Interviewer: The target is the YbaK/aminoacyl-tRNA synthetase-associated domain-containing protein from Lacticaseibacillus thailandensis.

Target sequence: MEGKGGMRQMALPKQYLQRLDSLRIHYEVVGSAAASPTPTGTKVMVVSNECLAVQGQPVLVLQAARYQVDRHKLATIYGVDADSIQPATPTQLTAVGATSGHVSALTLPEDTHVPVVLSRQLVGRAALAFDLGAADQLVVISSADLLRFLRNLGVAPRITSVEGVAVQED

Starting minibinder: QDSSDDDRIDELYQLIYKIYVKLMDILEEFVREYEERNGSDSSSTEKFAEYKEDLKKKVFQKLFEQLQ

Folding the sequences together gives this model.
């Protein structure tokens, strides 16, 4: 009989915070209670990090978490049929640094070439919250620092709007 | 919603992003030159680095505020 104690506790990954420190990106750690304000009272926007396959290539879409990605809008941007946009495969998720099913812009591998689609709604905001897989914790950085992070990776995001209809929102 | 207006807005965001990247490259080069001339005074260098990062955020926010 194999009785293994679970070691699936998801501590906040130090390696990803160290990458932010190396870029001199100031971050805060907040509770995941639905975009809790930072200690300074800044309104925090939770970011959805959704990885989709577009013509067999992973694309990471960043937008406010209350929206789904509108696959038709995304398909128009890439000049493909909406039916050709599929969930990323497990291999593709691993390639974008997903661990235990968590995908984030802040966990992209340092040598990534993954295209990023960035919602216009996120640009200019002082506080964006990312789930790095730690239980009940989010990492908060500014949109300017997100763009610096992506620039350091060699990723030039496509800034556009692909939000679908928000659940319970007008 | 007029889709040609959305396309124009996307193009403006992409242009401003490219300008932002170029400005930040220039600022980083200026900071390197400043640090070379002023040696390795860590207190002054660290305060300047913090000011530089704050300035980058303000410039970025200002540029994208123009787009609404």
């Amino acid at each position: 009989m194999e009785g293994k104690g679970g070691m699936r506790q998801m501590a906040l990954p130090k390696q990803y915070l160290q990458r932010l420190d190396s870029l001199r990106i100031h971050y805060e750690v907040v509770g995941s209670a639905a975009a809790s304000p930072t200690p300074t009272g800044t309104k925090v926007m939770v970011v959805s990090n959704e990885c989709l396959a577009v013509q067999g290539q992973p694309v990471l879409v960043l937008q406010a978490a209350r929206y789904q990605v509108d696959r038709h809008k995304l398909a128009t941007i890439y000049g493909v049929d909406a039916d050709s946009i599929q969930p990323a495969t497990p291999t593709q998720l691993t390639a974008v640094g997903a661990t235990s099913g968590h995908v984030s812009a802040l966990t992209l591998p340092e040598d990534t070439h993954v295209p990023v689609v960035l919602s216009r709604q996120l640009v200019g905001r002082a506080a964006l919250a990312f789930d790095l897989g730690a239980a009940d914790q989010l990492v908060v950085i500014s949109s300017a620092d997100l763009l610096r992070f992506l620039r350091n990776l060699g990723v030039a995001p496509r800034i556009t709007s692909v939000e679908g209809v928000a659940v319970q929102e007008d | 919603q007029d889709s040609s207006d959305d396309d124009r807005i996307d193009e403006l965001y992409q242009l401003i992003y490219k300008i932002y990247v170029k400005l930040m490259d220039i600022l980083e080069e200026f900071v390197r030159e400043y640090e070379e001339r002023n040696g390795s005074d860590s207190s002054s260098t660290e305060k300047f680095a913090e000011y530089k990062e704050d300035l980058k955020k303000k410039v970025f926010q200002k540029l994208f505020e123009q787009l609404q």

Designer: Every structure and change in binding described here is predicted, not measured.

Interviewer: What does E28->D do in the binder's first helix?

Designer: The starting design has no reliable placement on the target, so E28 has no assignable contacts. Shortening it is predicted to be neutral. The placement stays uncertain, and the start remains the running best.

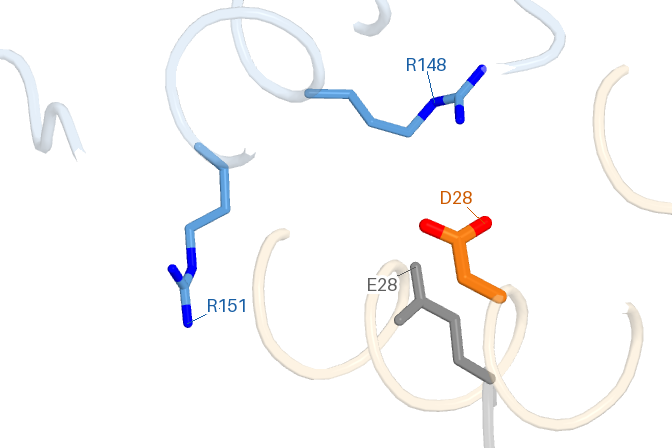
E28->D near target R148 and R151, with the old side chain gray, the new one orange and target residues blue. These views use one predicted model apiece and draw its polar contacts as dashes; a bond that most other predictions lack is treated as absent in the text.

Interviewer: And F60->M, in the second helix?

Designer: F60 likewise has no known partners. This mutant scores about level with the start and is not kept. A flexible methionine alone does not settle the binder on the target.

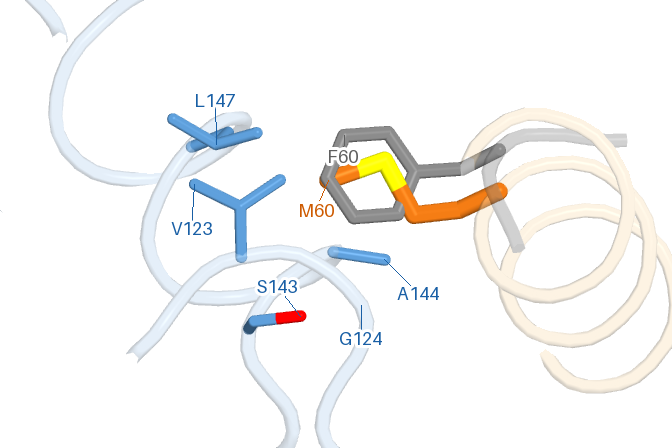
F60->M with target V123, G124, A144 and L147.

Interviewer: What about Q14->Y/G39->P/K57->E?

Designer: These sit in the first helix, the connecting loop and the second helix, with contacts unknown. The calculation disfavors the combination. With no trustworthy complex before or after, contacts cannot explain why.

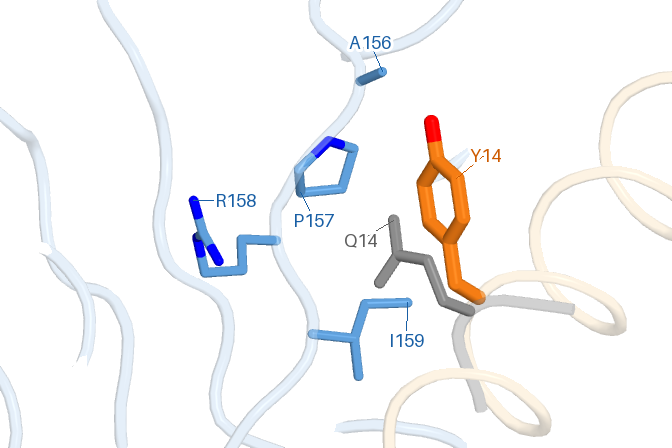
Q14->Y beside target A156 through I159.

Interviewer: How does D10->E/K57->N/F64->H fare?

Designer: D10 is in the first helix and the others in the second, again without defined partners. The mutant scores below the start, which stays. Its position is also unresolved, leaving the cause open.

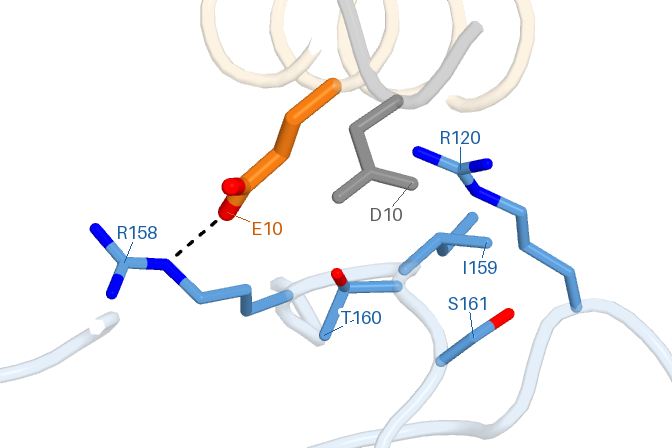
D10->E with target R120, I159 and T160.

Interviewer: Suppose two earlier swaps return in V21->I/E28->D/F60->M.

Designer: V21, in the first helix, has no established contact either. This set is expected to enhance affinity and becomes the running best. A defined complex appears: binder I21 rests against target R151, and binder M60 against target A144 and L147, while D28 makes no lasting contact. Since the other swaps are neutral singly, the larger isoleucine may matter, but it could need their help.

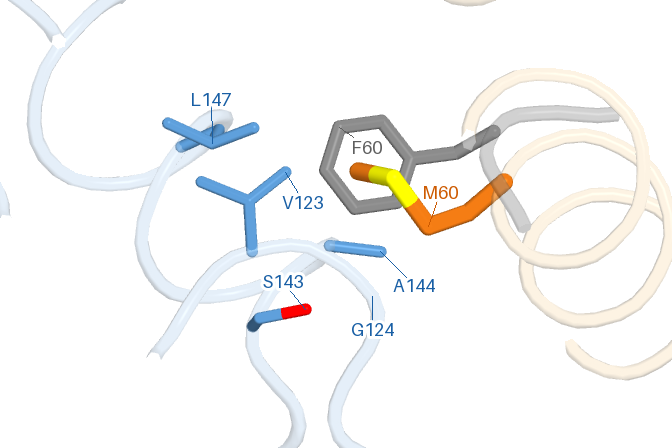
F60->M among target V123, G124, A144 and L147.

Interviewer: What happens with Y17->E alone?

Designer: Binder Y17 reaches from the first helix to target L147, A156, P157 and I159. The swap is predicted to be deleterious, so tyrosine stays. The binder loses its clear placement, probably because a charged carboxylate is a poor substitute for a broad ring on that nonpolar patch.

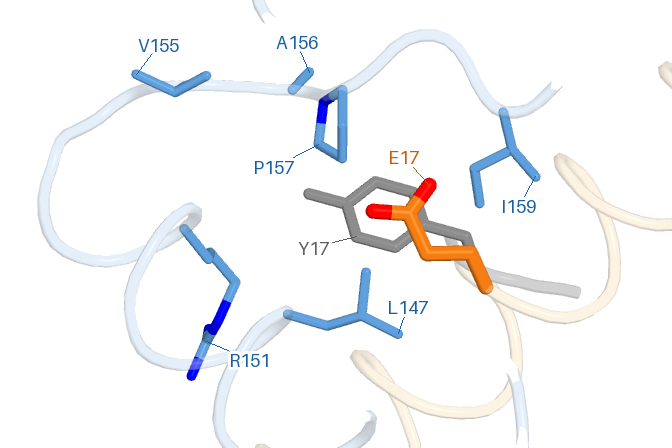
Y17->E facing target L147, A156, P157 and I159.

Interviewer: And A49->Y/K57->E/E65->S, all in the second helix?

Designer: None of the old residues touches the target consistently. The mutant scores above the running best and replaces it. Binder Y49 lies against target R24, and binder E57 hydrogen-bonds to target S142, despite the nearby negative charge of target D145. S65 stays unengaged. Either new interaction could explain the gain, though neither is isolated, and K57->E also appears in a losing set before the complex takes shape.

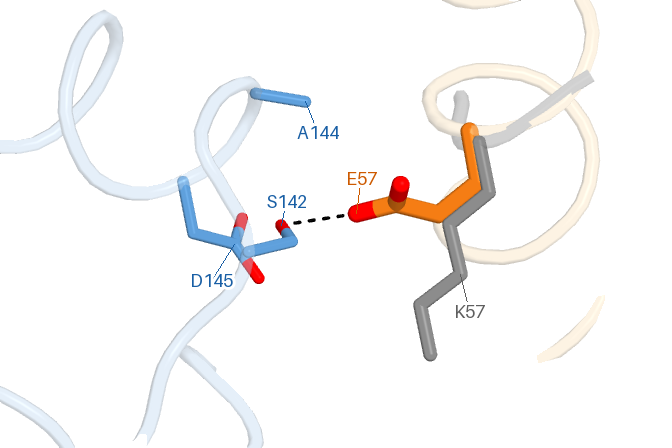
K57->E near target S142, A144 and D145.

Interviewer: What comes of Y13->I/E53->R/E57->W?

Designer: Binder Y13 covers target R120, V123 and I159. Binder E53 forms a salt bridge with target R148 and, like E57 with its hydrogen bond, sits near target D145. The swaps are expected to reduce affinity greatly and are dropped. No dependable complex remains. Losing the ring and those polar links plausibly outweighs any relief of repulsion.

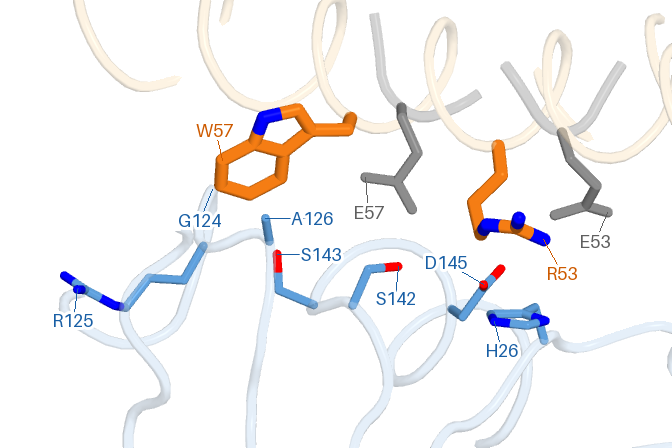
E57->W and E53->R with target H26, S142 and D145.

Interviewer: How about Y20->R/D25->N/F64->Q?

Designer: Binder Y20 and F64 lean on target L147 and V123, respectively, and binder D25 pairs with the charge of target R151. The calculation strongly disfavors this mutant. It has no settled position, perhaps because polar groups now face nonpolar surfaces and neutral asparagine cannot keep the salt bridge.

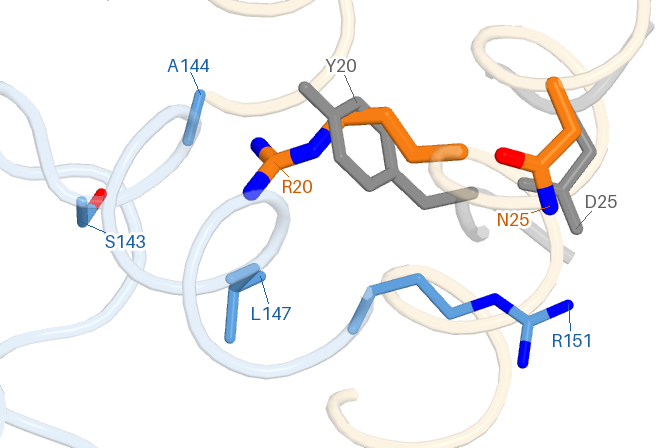
Y20->R and D25->N laid onto the earlier design's pose, with target A144, L147 and R151.

Interviewer: What does Y13->R/Q14->A/K56->L give?

Designer: Alongside Y13's packing, binder Q14 hydrogen-bonds to the target backbone at P157 and I159, while binder K56 is close to the similarly charged target R148. This scores far below the running best. The docking becomes uncertain. Alanine cannot make those side-chain bonds, and arginine would face target R120, so either could be responsible.

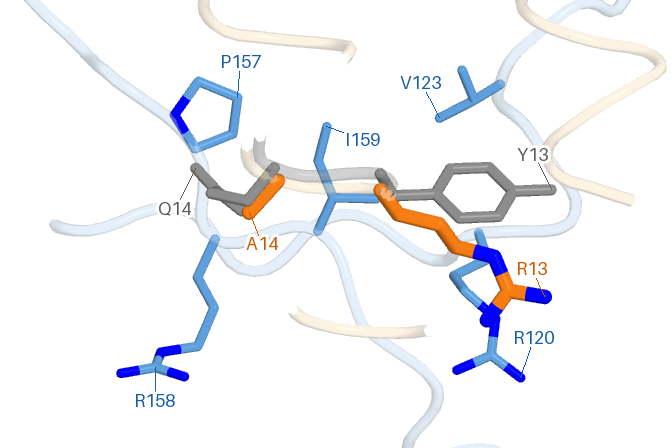
Y13->R and Q14->A overlaid on the earlier design's pose, with target R120, V123, P157 and I159.

Interviewer: And D10->P/Q14->P/M60->F?

Designer: Binder D10 makes a salt bridge to target R120 and a hydrogen bond to target T160. Q14 holds the target backbone, and M60 meets target G124, A144 and L147. The set is predicted to be highly deleterious. The complex is no longer well defined. Prolines remove those polar groups and likely distort the first helix, obscuring any effect of phenylalanine.

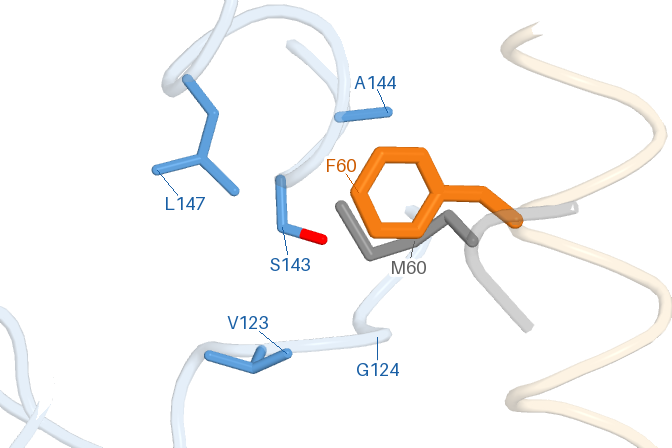
M60->F with target G124, A144 and L147.

Interviewer: What about just Y20->F?

Designer: Binder Y20 sits in the first helix against target L147. Removing its hydroxyl is predicted to be beneficial, and the swap is carried forward. F20 keeps that contact and also reaches target A144. A wholly nonpolar ring seems to suit this alanine and leucine surface, where a hydroxyl would be costly to bury.

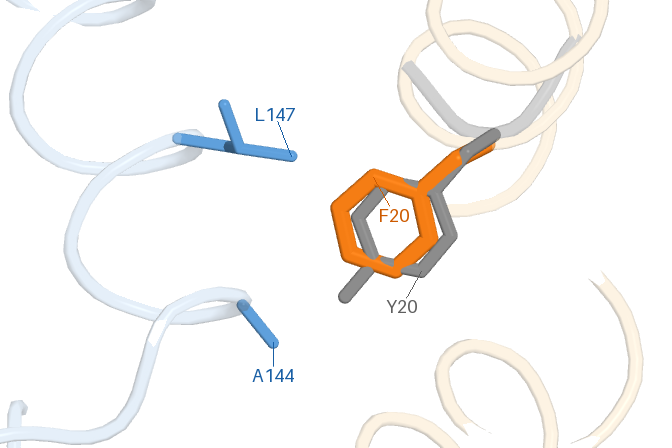
Y20->F beside target A144 and L147.

Interviewer: How does I9->L/V31->A/R37->K compare?

Designer: Of these first-helix residues, only I9 regularly meets the target, at R120. The calculation favors the mutant, making it the running best. L9 touches the same arginine, and A31 and K37 remain unengaged. Elsewhere, binder I21 gains target L147, while binder E53 loses its salt bridge to target R148. These shifts offer no clear explanation.

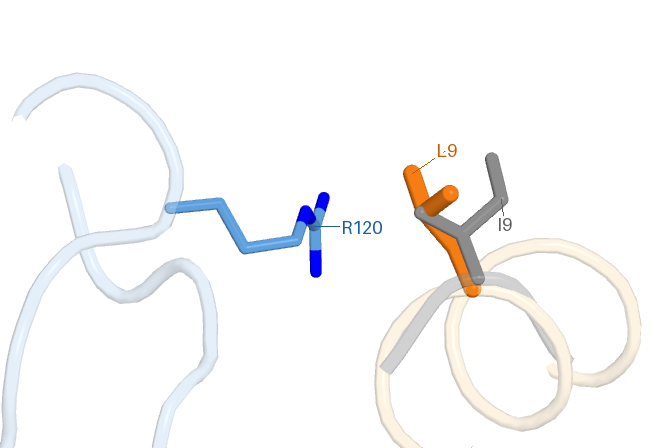
I9->L next to target R120.

Interviewer: What follows from Q14->Y/S40->G/E53->S?

Designer: Binder Q14 bonds to the target backbone, loop residue S40 has no stable partner, and E53 lies on target H26 near D145. The mutant is expected to reduce affinity and is set aside. Y14 and G40 hold no steady contact, and S53 only grazes the histidine. Lost hydrogen bonds and thinner packing are both likely contributors.

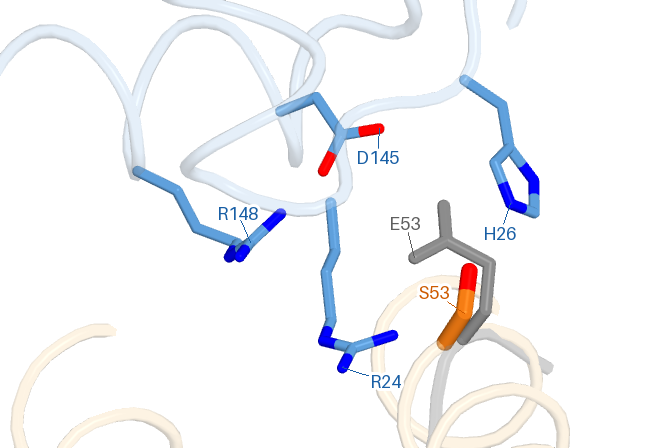
E53->S with target R24, H26, D145 and R148.

Interviewer: And L9->I/D10->S/K56->P?

Designer: Binder L9 and D10 engage target R120, with D10 also on target T160. Binder K56 now lies along target A144, D145 and R148, forming a salt bridge with the aspartate. The mutant scores below the running best. I9 still touches the arginine, but S10 offers it only a hydrogen bond, and P56 just brushes the alanine. Contacts rearrange elsewhere too. The missing salt bridges and a proline within a helix are plausible causes.

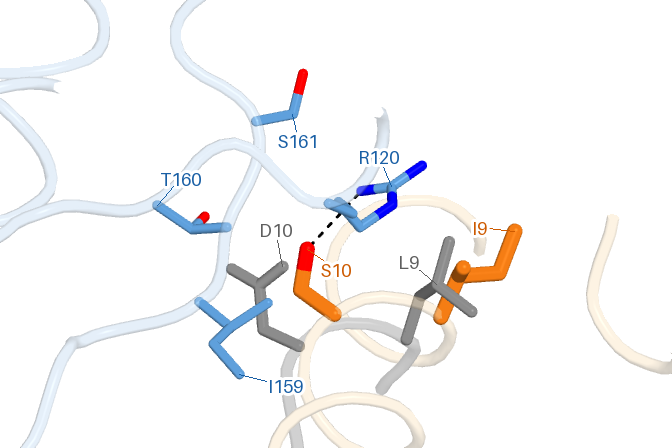
D10->S and L9->I near target R120 and T160.

Interviewer: What is the result of Y17->W/F20->V/Q68->V?

Designer: Binder Y17 and F20 cover the nonpolar surface around target L147, while the terminal Q68 skims target V123. A large drop in affinity is expected. The binder can no longer be placed reliably. Tryptophan may crowd its site and valine may underfill the neighboring one, but their effects cannot be separated.

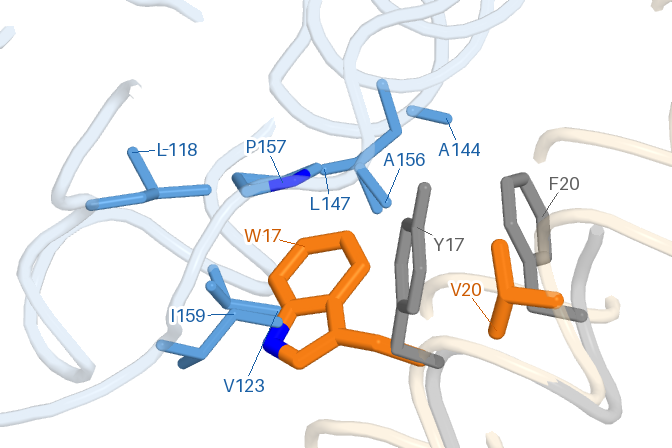
Y17->W and F20->V superimposed on the earlier design's pose, with target A144, L147, P157 and I159.

Interviewer: How about I21->W/E46->W/Y49->T?

Designer: Binder I21 touches target L147 and R151. Target R24 forms a salt bridge with binder E46 and rests against binder Y49. This mutant is heavily disfavored by the calculation. W21 adds contact with target R148 and T49 still meets target R24, but W46 finds no partner. Binder F20 loses its packing, and Y17 loses target A156. Bulk at position 21 may lift its neighbors away, compounding the lost salt bridge.

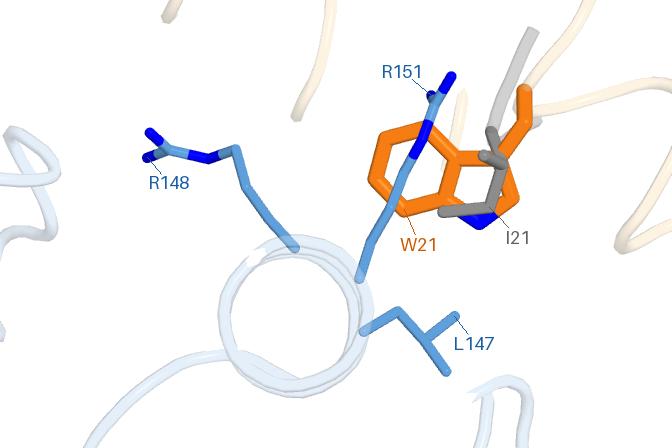
I21->W against target L147, R148 and R151.

Interviewer: What does M24->V/E53->H/Q66->P do?

Designer: Binder M24 scarcely reaches target R148, E53 sits on target H26 near the negative D145, and Q66 has no regular contact. The combination is predicted to be beneficial and is kept. V24 now nestles against that arginine, which also gains a salt bridge with binder D28. H53 packs against the target histidine and hydrogen-bonds to it, without the acid's repulsion. P66, near the chain's end, stays unengaged. Changes at either contact site could account for the gain.

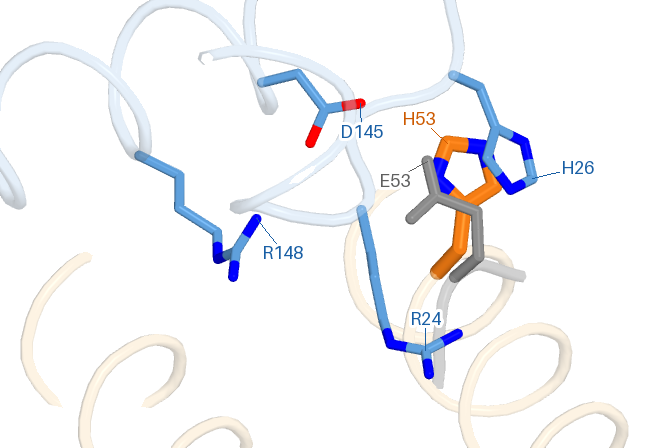
E53->H among target R24, H26, D145 and R148.

Interviewer: Which design is best overall?

Designer: That one, which scores far above the start and has a confidently predicted interface. It carries I9->L/Y20->F/V21->I/M24->V/E28->D/V31->A/R37->K/A49->Y/E53->H/K57->E/F60->M/E65->S/Q66->P.

Final sequence: QDSSDDDRLDELYQLIYKIFIKLVDILDEFAREYEEKNGSDSSSTEKFYEYKHDLKEKVMQKLFSPLQ

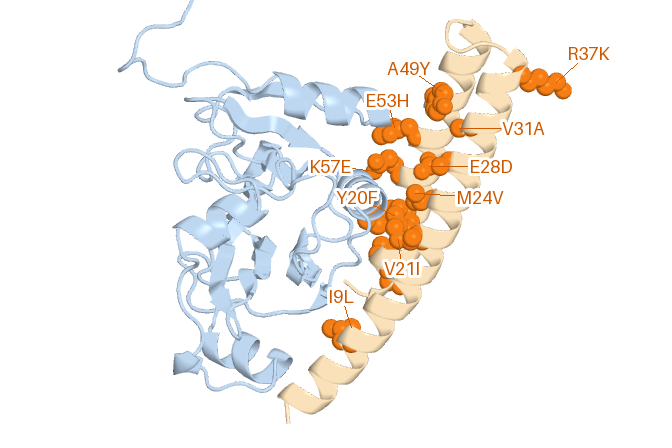
The whole final complex, with the target pale blue, the binder pale orange and side chains that differ from the start as orange spheres.

Interviewer: So what does this target want from a binder?

Designer: The predictions favor a nonpolar center over target V123, A144, L147, P157 and I159, supplied by binder Y13, Y17, F20, I21, M60 and F64. Single swaps give the clearest evidence: tyrosine over glutamate at 17, and phenylalanine over tyrosine at 20. The other preferences are inferred from grouped swaps and modelled contacts, including moderate-sized side chains at 21 and 24.

Around that center, the predictions favor matched polar groups. Binder acids meet target arginines: D6 and D10 with R120, D25 with R151, D28 with R148, and E35 and E46 with R24, where binder Y49 also packs. Binder K56 pairs with target D145. Hydrogen bonds link binder Q14 to the target backbone at P157 and I159, binder H53 to target H26, and binder E57 to target S142.

The calculations tend to disfavor mutants that put charge in the center, shrink its aromatic rings, bring in tryptophan or remove Q14's bonds. They also disfavor sets with proline in the helical stretches that face the target, although one near the chain's end is tolerated.